# Nanobody swaps against a PIN domain-containing protein

An arginine, with its long, positively charged side chain, is the most distinctive residue of this site on a PIN domain-containing protein from Gammaproteobacteria. Nearby lie a lysine and a patch of hydrophobic helix surface. Every structure and every gain or loss in binding described here comes from computation, and none has been checked by experiment.

The target sequence: MIHFDTNALIALPHWARAGHPLVKRVVQGEAAAVCAAVWYEYLLGPLADGESELAHAFLSGRVEPMLEEDAVLGAELFNAAGRRRTLRTDALIAAAAIRAGADFVTLNVTDFQPFVVHGLRLVPASLA

The starting nanobody: QVQLQESGGGLVQAGGSLRLSCAASGSISKDGGMGWYRQAPGKQREFVAISLEDGAIYAGSVKGRFTISRDNAKNTVYLQMNSLEPEDTAVYYCNVYVDDRDYWGQGTQVTVSA

This is the structural model for those sequences.
């Protein structure tokens, strides 16, 4: 299972066309998803025509609901990471990825690094 | 520089089939995607399918009915469209991505009558 952050989902058209290894994993059958908070942020755009349909197809429509337990864990992650205002949404997104037992993909590794000690599995997103 | 030429469009009755082709001139990456988008009158262009080195991605509305395939030796991508419905009526555009640029064909009209 792979969960994508908003900035990784924005990069998807480029990654697909460039043959990115994470795209290959999903095309070969690994499940890909986002939580609803990521999907919301992604849809705020601006998006090019057809871009959201490509992303939705790539995910096979897996836009996961936010649950009460995500709020509980997300608050714990936020408080443990020093209560920085910029991490409010990131902590919630990380909680959903942890609940899913997912590899988590983001272009902003620095913001998510504090959550690794609490079970977030970060995967490199950069192209070599 | 890449030029794309689509072919295979036409008029077909519902339930019928068409096969679209798109030949690319110039150098394209075998690892990159070649794909199809479509635009119906009065609508935004929408994603249909993309062929990748190790598989394909399909829009939900065409999955199971359309099949994309690719011949890298000919720099050509194909879209086999089966079980066509009137809602599939659109101009179909080929797309490739080369050297950090998107290239688009002129489009080919597909019309599906009831």
């Amino acid at each position: 299972m792979i969960h994508f952050d908003t900035n990784a989902l924005i990069a998807l058209p480029h990654w697909a066309r460039a043959g990115h290894p994470l795209v290959k994993r999903v095309v070969q059958g690994e499940a890909a998803a986002v939580c609803a908070a990521v999907w919301y942020e992604y849809l705020l755009g601006p998006l090019a025509d057809g871009e959201s349909e490509l992303a939705h197809a790539f995910l096979s429509g897996r836009v996961e609901p936010m649950l009460e337990e995500d709020a509980v864990l997300g608050a714990e992650l936020f408080n443990a990471a020093g209560r920085r205002r910029t991490l409010r949404t990131d902590a919630l997104i990380a909680a959903a990825a942890i609940r899913a037992g997912a590899d988590f993909v983001t272009l902003n590794v620095t913001d998510f690094q504090p959550f690794v000690v609490h079970g977030l599995r970060l995967v490199p997103a950069s192209l070599a | 520089q890449v030029q794309l030429q689509e072919s295979g469009g036409g008029l077909v009755q519902a339930g019928g089939s068409l096969r679209l082709s798109c030949a690319a001139s110039g150098s394209i990456s075998k690892d990159g995607g070649m794909g199809w988008y479509r635009q119906a009158p009065g609508k935004q262009r929408e994603f249909v399918a993309i062929s990748l080195e190790d598989g394909a991605i399909y829009a939900g509305s065409v999955k199971g009915r359309f099949t994309i395939s690719r011949d890298n030796a000919k720099n050509t991508v194909y879209l086999q469209m089966n079980s066509l419905e009137p809602e599939d009526t659109a101009v179909y555009y080929c797309n490739v991505y080369v050297d950090d640029r998107d290239y688009w064909g002129q489009g080919t009209q597909v019309t599906v009558s009831a």

Numbering runs sequentially along each chain, without an antibody scheme. Initially, the target's Arg17 forms a backbone hydrogen bond with the binder's Gly33 and a salt bridge with its Asp102. The binder's Ile57 lies against target Val27, Leu54, Ala57 and Phe58, while its framework meets target Asp49, Gly50 and the helix that follows.

All swaps are in the binder. Each variant is made from, and compared with, the best design so far, called the reference.

## Lys30Ser

Lys30, in CDR1, has no lasting contact with the target. Serine is predicted to be tolerated, with essentially no change, and the reference stays. It makes no contact either, which probably explains the indifference, although the binder's Tyr37 slips away from target Gly50.

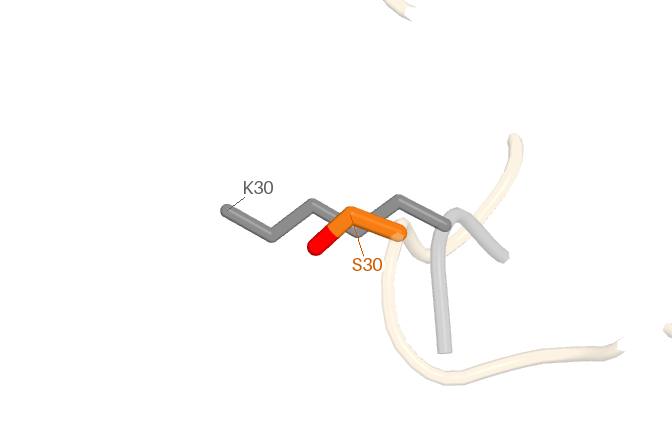
Lys30Ser has no target residue near enough to draw; close-ups show the old side chain in gray, the new in orange and target residues in blue. Dashes in these pictures mark polar contacts in a single prediction; only those that persist from model to model count as bonds in the text.

## Ala56Pro

Ala56, in CDR2, just grazes target Val27. Proline is predicted to destabilize the complex severely, and no reliable binding arrangement emerges. Its ring restricts the backbone and removes an amide hydrogen, which may distort the loop immediately before the binder's Ile57.

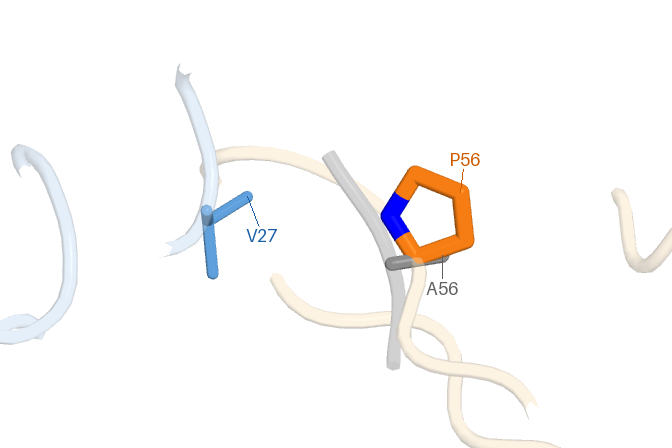
Ala56Pro beside target Val27.

## Gly55Asp

The neighboring Gly55 also brushes target Val27. This variant is expected to be a weaker binder. Its placement is uncertain, but the loop may need glycine's backbone freedom, or have little room for a side chain here.

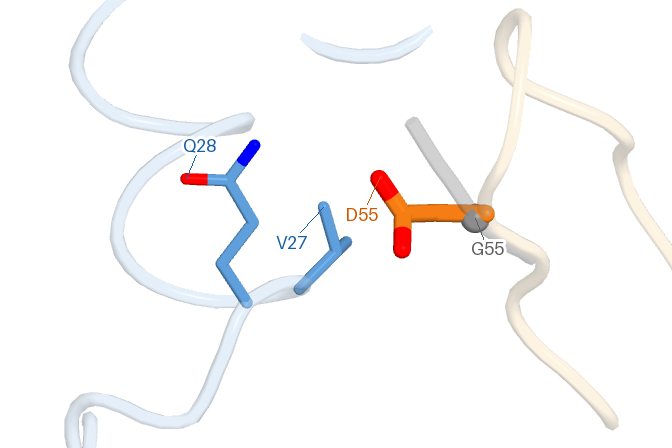
Gly55Asp with target Val27 and Gln28.

## Gly33Trp + Ala59Leu

Gly33 of CDR1 hydrogen-bonds to the backbone of target Arg17, and Ala59 of CDR2 lightly touches target Ala57. Enlarging both is computed to be strongly unfavorable. The model cannot settle the binder on the target, so crowding at either position is only a guess.

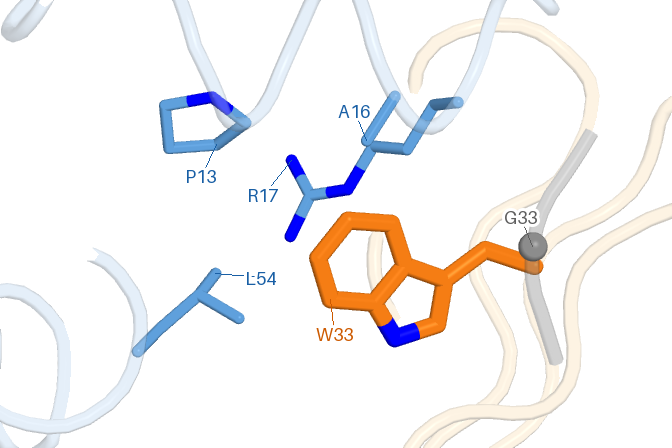
Gly33Trp with target Pro13, Ala16, Arg17 and Leu54.

## Gly32Tyr + Glu53Gly

The binder's Gly32 skims target Arg17 and Ala18, while its Glu53 forms a salt bridge with target Lys24. The pair is predicted to be damaging and yields no dependable model of the complex. Losing the acid could matter, as could adding a ring to CDR1.

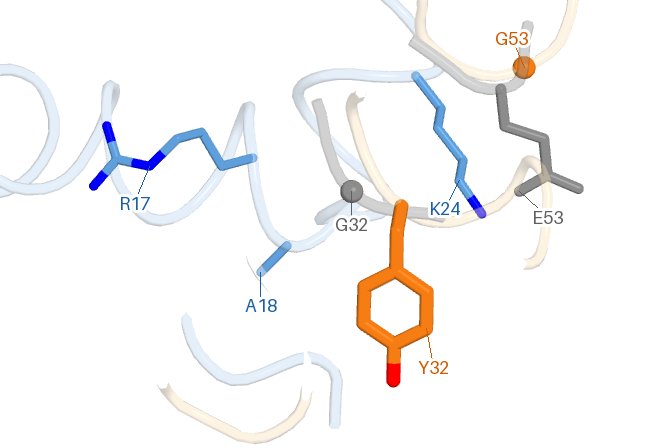
Gly32Tyr + Glu53Gly with target Arg17, Ala18 and Lys24.

## Gly55Thr + Asp100Ser

Gly55 is in marginal contact with target Val27, as is Asp100 of CDR3 with target His14. A much weaker binder is expected, and its docking is unresolved. Branched threonine could strain a turn suited to glycine, though the serine may share the blame.

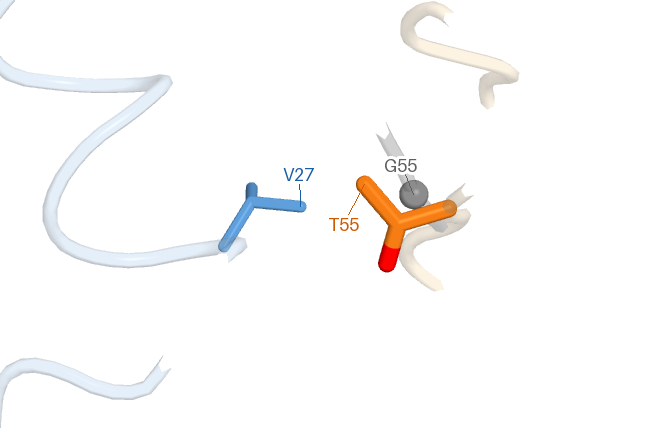
Gly55Thr beside target Val27.

## Leu52Arg

Leu52, in CDR2, rests against target Ala16. Arginine is computed to be unfavorable. There are no trustworthy new contacts to inspect, but a positive charge seems poorly suited to a largely nonpolar spot close to target Lys24.

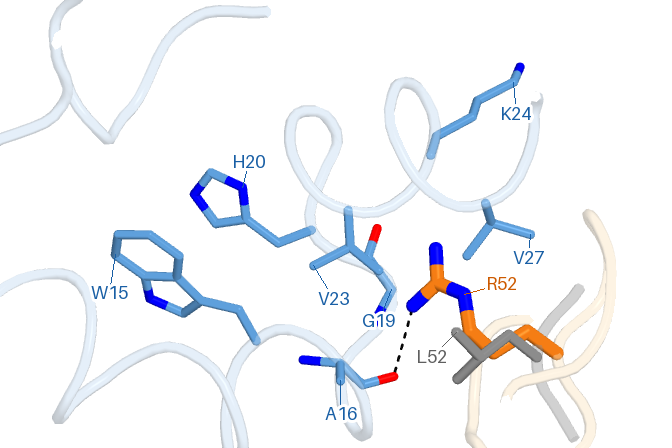
Leu52Arg among target residues including Ala16, Val23, Lys24 and Val27.

## Asp31Asn + Tyr97Asp

Asp31 of CDR1 skirts the target from Ala16 to Gly19. Tyr97 of CDR3 lies against target His14 and Arg17, hydrogen-bonding to the histidine. Together the swaps are predicted to be highly damaging, leaving the binder without a credible placement. Aspartate cannot replace the ring's broad surface, a plausible cause that this pair does not isolate.

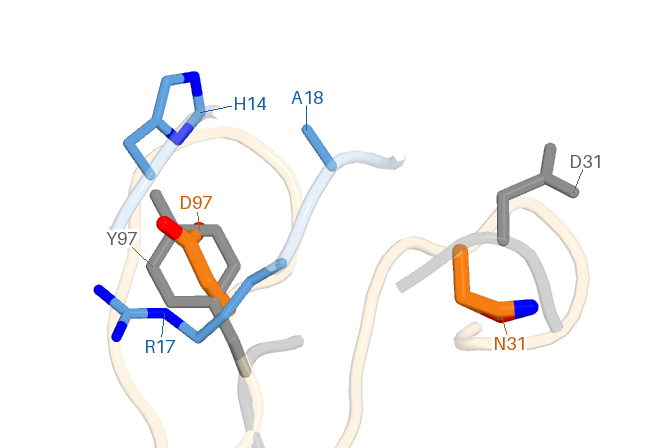
Asp31Asn + Tyr97Asp with target His14, Arg17 and Ala18.

## Ile50Gln + Leu52Trp

In CDR2, Ile50 lightly contacts target Arg17 and Leu54, and Leu52 leans on target Ala16. This combination is predicted to destabilize the complex, whose geometry becomes uncertain. Added polarity at one position or added bulk at the other could spoil the hydrophobic fit.

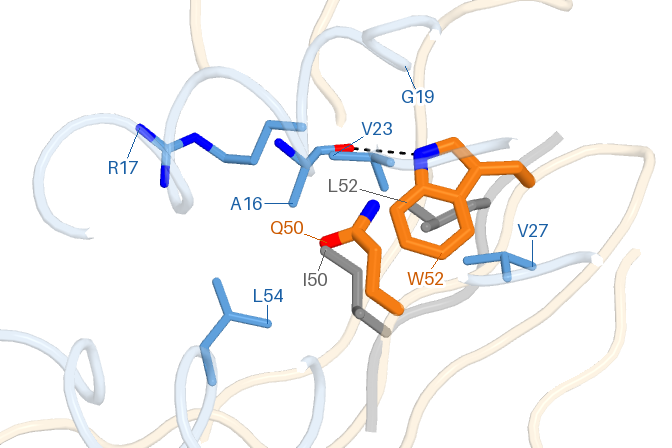
Ile50Gln + Leu52Trp with target residues including Ala16, Arg17, Val27 and Leu54.

## Tyr58Ile

Tyr58, in CDR2, only just reaches target Ala57. With isoleucine, the variant is expected to be a much stronger binder, and it becomes the reference.

The new side chain makes the same faint contact, so the effect is probably indirect, perhaps a resettling of the binder. Its Asp31 gains a salt bridge with target Lys24, its Leu52 meets target Val27, and its Phe47 exchanges target Ala57 for Gly50, which the binder's Tyr37 leaves.

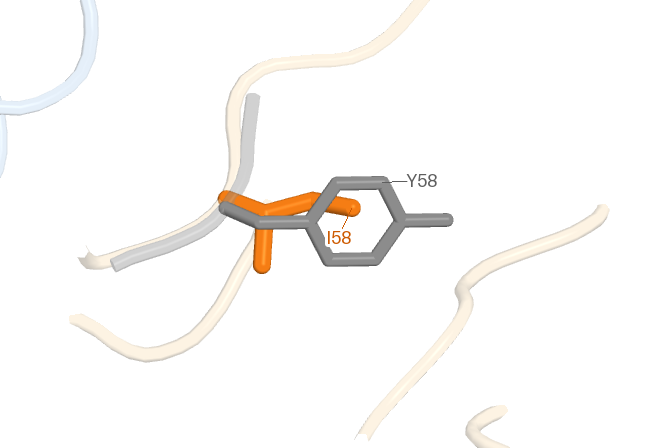
Tyr58Ile, with no target residue close enough to be drawn.

## Gly33Tyr + Gly55Leu

With Ile58 in place, Gly33 still shares a backbone hydrogen bond with target Arg17, and Gly55 still grazes target Val27. Replacing both glycines is computed to be very unfavorable. No convincing complex forms, possibly because both loops lose flexibility and gain bulk at once.

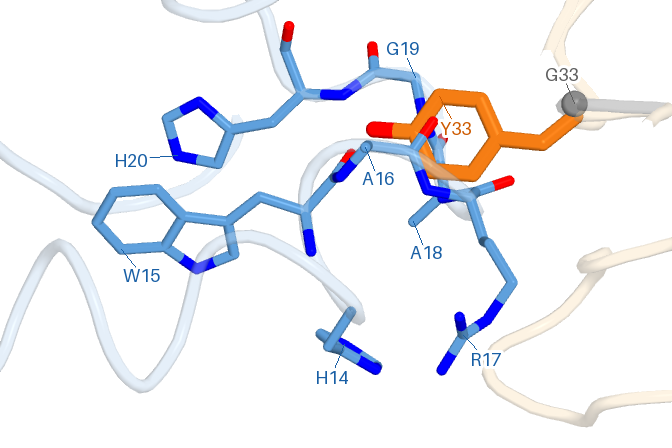
Gly33Tyr, laid onto the earlier design's pose, with target residues His14 through His20.

## Gly33Tyr

Here only Gly33, the backbone partner of target Arg17, changes. Tyrosine alone is predicted to be damaging, though less so than the preceding pair, suggesting that Leu55 carries its own cost.

The ring lies against the arginine, but the backbone hydrogen bond disappears. The binder's Asp54 takes over the salt bridge to target Lys24 from Asp31, while its Ile50 and Leu52 lose their hold on target Arg17 and Val27, respectively. In this setting the ring apparently fails to repay what it displaces.

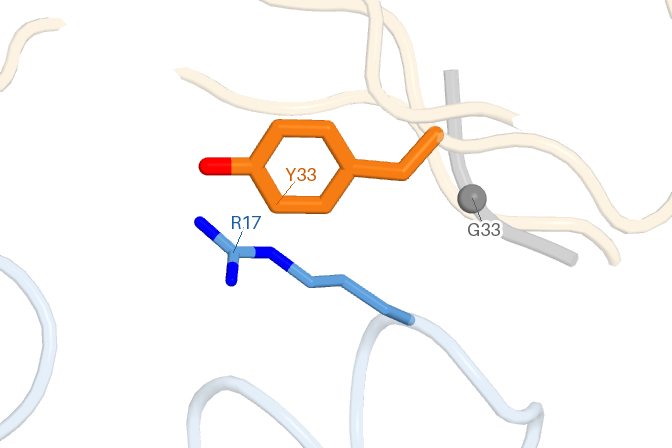
Gly33Tyr against target Arg17.

## Asp31Leu + Ala56Tyr

The reference's Asp31 pairs with target Lys24, and its Ala56 sits at the edge of target Val27. The double swap is predicted to stabilize the complex and is carried forward alongside Ile58.

Leu31 has no persistent target contact, and Tyr56 merely brushes the valine. The binder's Asp54 gives up a hydrogen bond to target Gln28 for a salt bridge with Lys24, and its Tyr37 returns to target Gly50. The benefit may lie in this rearrangement, but neither swap can be credited alone.

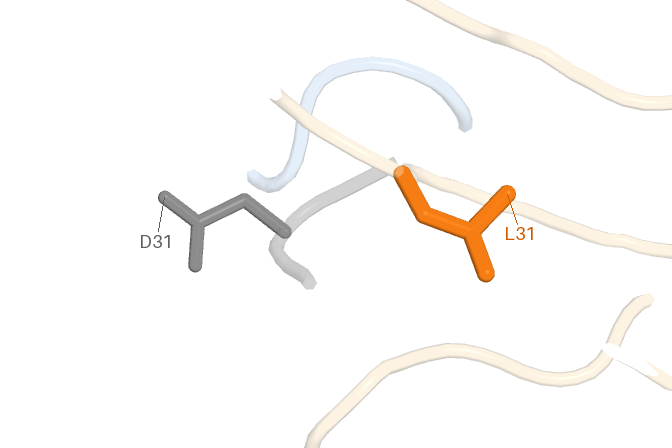
Asp31Leu, with the old binder laid onto the new pose and no target residue within drawing distance.

## Asp54Gly + Asn95Val

Asp54 of CDR2 now lies against target Lys24 and Gln28, pairing with the lysine's charge, while Asn95 of CDR3 just reaches target Arg17. This variant is expected to be a weaker binder. Gly54 only skims target Val27 and Gln28, and Val95 makes no stable contact. Losing the aspartate's charge and surface is a likely contributor.

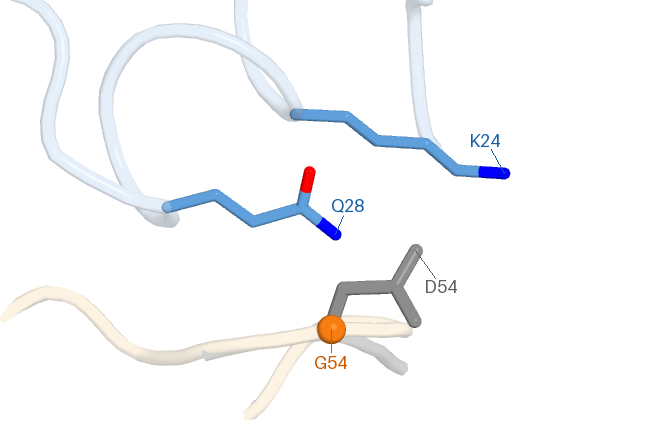
Asp54Gly with target Lys24 and Gln28.

## Ile50Trp + Leu52Arg

In the reference, Ile50 presses against target Arg17 and Leu52 against target Val27. These swaps are predicted to destabilize the complex greatly, and the binder's position cannot be established. Arginine may again be mismatched to the nonpolar surface, with tryptophan possibly adding crowding.

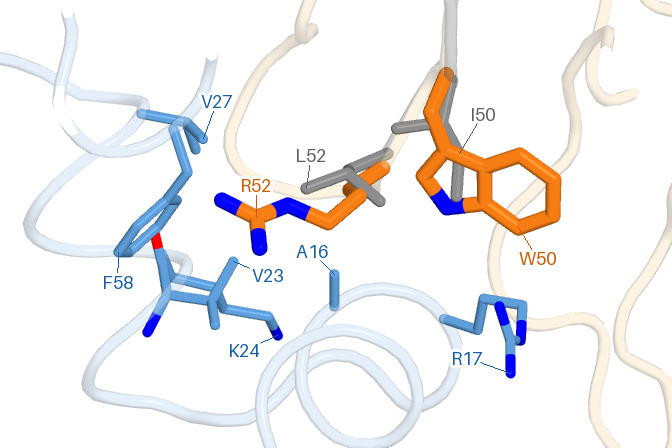
Ile50Trp + Leu52Arg, laid onto the earlier design's pose, with target residues including Arg17, Lys24, Val27 and Phe58.

## Leu52Met + Ala59Phe

The binder's Leu52 contacts target Val27, and its Ala59 is at the fringe of target Ala57. The result is computed to be strongly unfavorable. Yet Met52 spreads across target Ala16, Val23 and Val27, and Phe59 keeps the faint contact with the alanine. These contacts do not explain the loss; touching more residues is no guarantee of improvement.

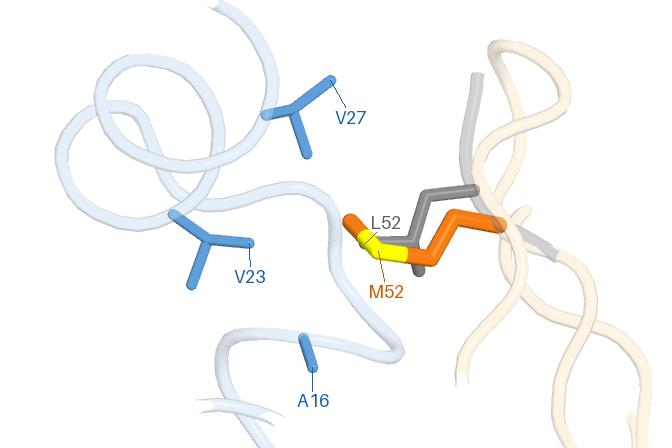
Leu52Met with target Ala16, Val23 and Val27.

## Leu31Asp + Tyr56Gly

Leu31 has no regular partner on the target, and Tyr56 grazes target Val27. Changing them is predicted to be damaging, so both stay. Asp31 recovers its salt bridge with target Lys24, but the binder's Asp54 loses its own, and Tyr37 leaves target Gly50. Gly56 still brushes the valine. This largely undoes the earlier rearrangement, suggesting that the two acids are alternative partners for the lysine.

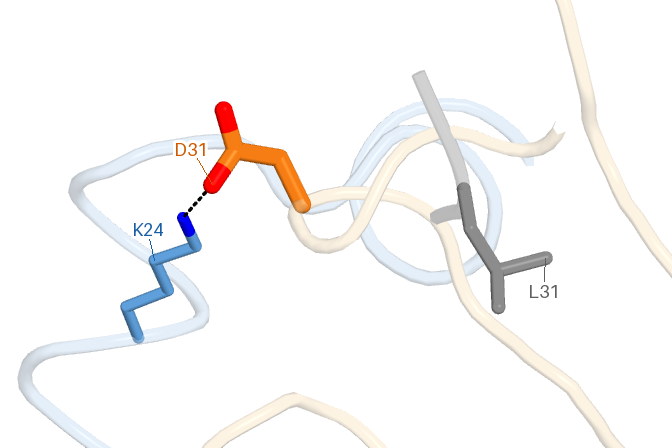
Leu31Asp and target Lys24, with the old binder laid onto the new pose.

## Gly32His + Gly33Tyr

The binder's Gly32 lightly touches target Arg17, and Gly33 hydrogen-bonds to that residue's backbone. The pair is predicted to be advantageous and becomes the reference.

His32 hydrogen-bonds to the backbone of target Ala16 and rests on Gly19, while Tyr33 covers target Ala16 and Arg17. The binder's Ile57 gains contact with target Leu54. In exchange, the binder loses Asp54's salt bridge, Tyr37's contact and Tyr97's hydrogen bond to target His14.

Histidine may supply a backbone anchor in place of Gly33's, allowing the tyrosine to be useful. However, positions 31 and 56 have also changed since tyrosine was tried alone, so histidine's share remains uncertain.

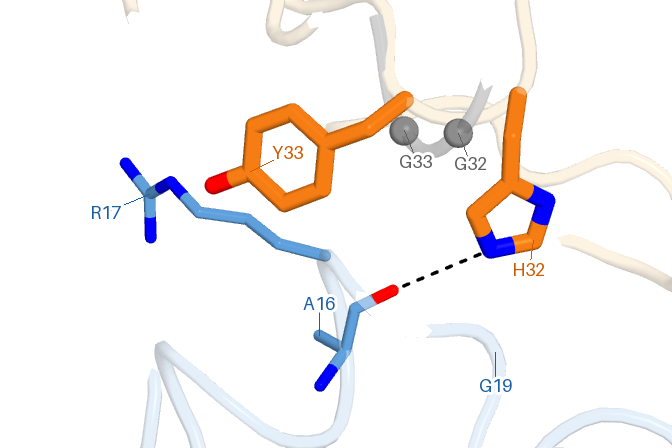
Gly32His + Gly33Tyr with target Ala16, Arg17 and Gly19.

## The resulting design

The best design combines Asp31Leu + Gly32His + Gly33Tyr + Ala56Tyr + Tyr58Ile. It is expected to be a much stronger binder than the starting nanobody, and its interface is modelled with confidence.

Its sequence: QVQLQESGGGLVQAGGSLRLSCAASGSISKLHYMGWYRQAPGKQREFVAISLEDGYIIAGSVKGRFTISRDNAKNTVYLQMNSLEPEDTAVYYCNVYVDDRDYWGQGTQVTVSA

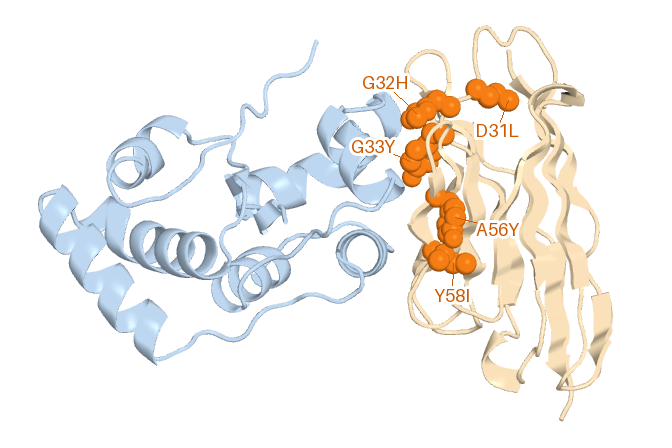
The whole final complex, with the target pale blue, the binder pale orange and side chains that differ from the start as orange spheres.

## What this target wants from a binder

The predictions favor surrounding target Arg17 with aromatic rings and an acid, here the binder's Tyr33, Tyr97 and Asp102. Tyr33 is favored only in the design that also has His32, which bonds to the target backbone.

The target's Val27, Leu54, Ala57 and Phe58 suit an aliphatic side chain, supplied by the binder's Ile57. From the framework, aromatic Phe47 covers target Gly50, Glu53, Leu54 and Ala57, polar Gln44 hydrogen-bonds to target Asp49, and Arg45 pairs backbone to backbone with target Gly50. These binder positions were never varied, so their importance is inferred from contacts. The binder's Asp54 lies against target Lys24 and Gln28, although a salt bridge there appears dispensable.

Away from the main contacts, the models favor isoleucine over tyrosine at binder position 58, and Leu31 together with Tyr56. They argue against proline at 56, arginine at 52 and replacing Gly55. Changes to the binder's Ile50, Glu53, Ala59 and Tyr97 also call for caution, though each was made only within an unfavorable pair.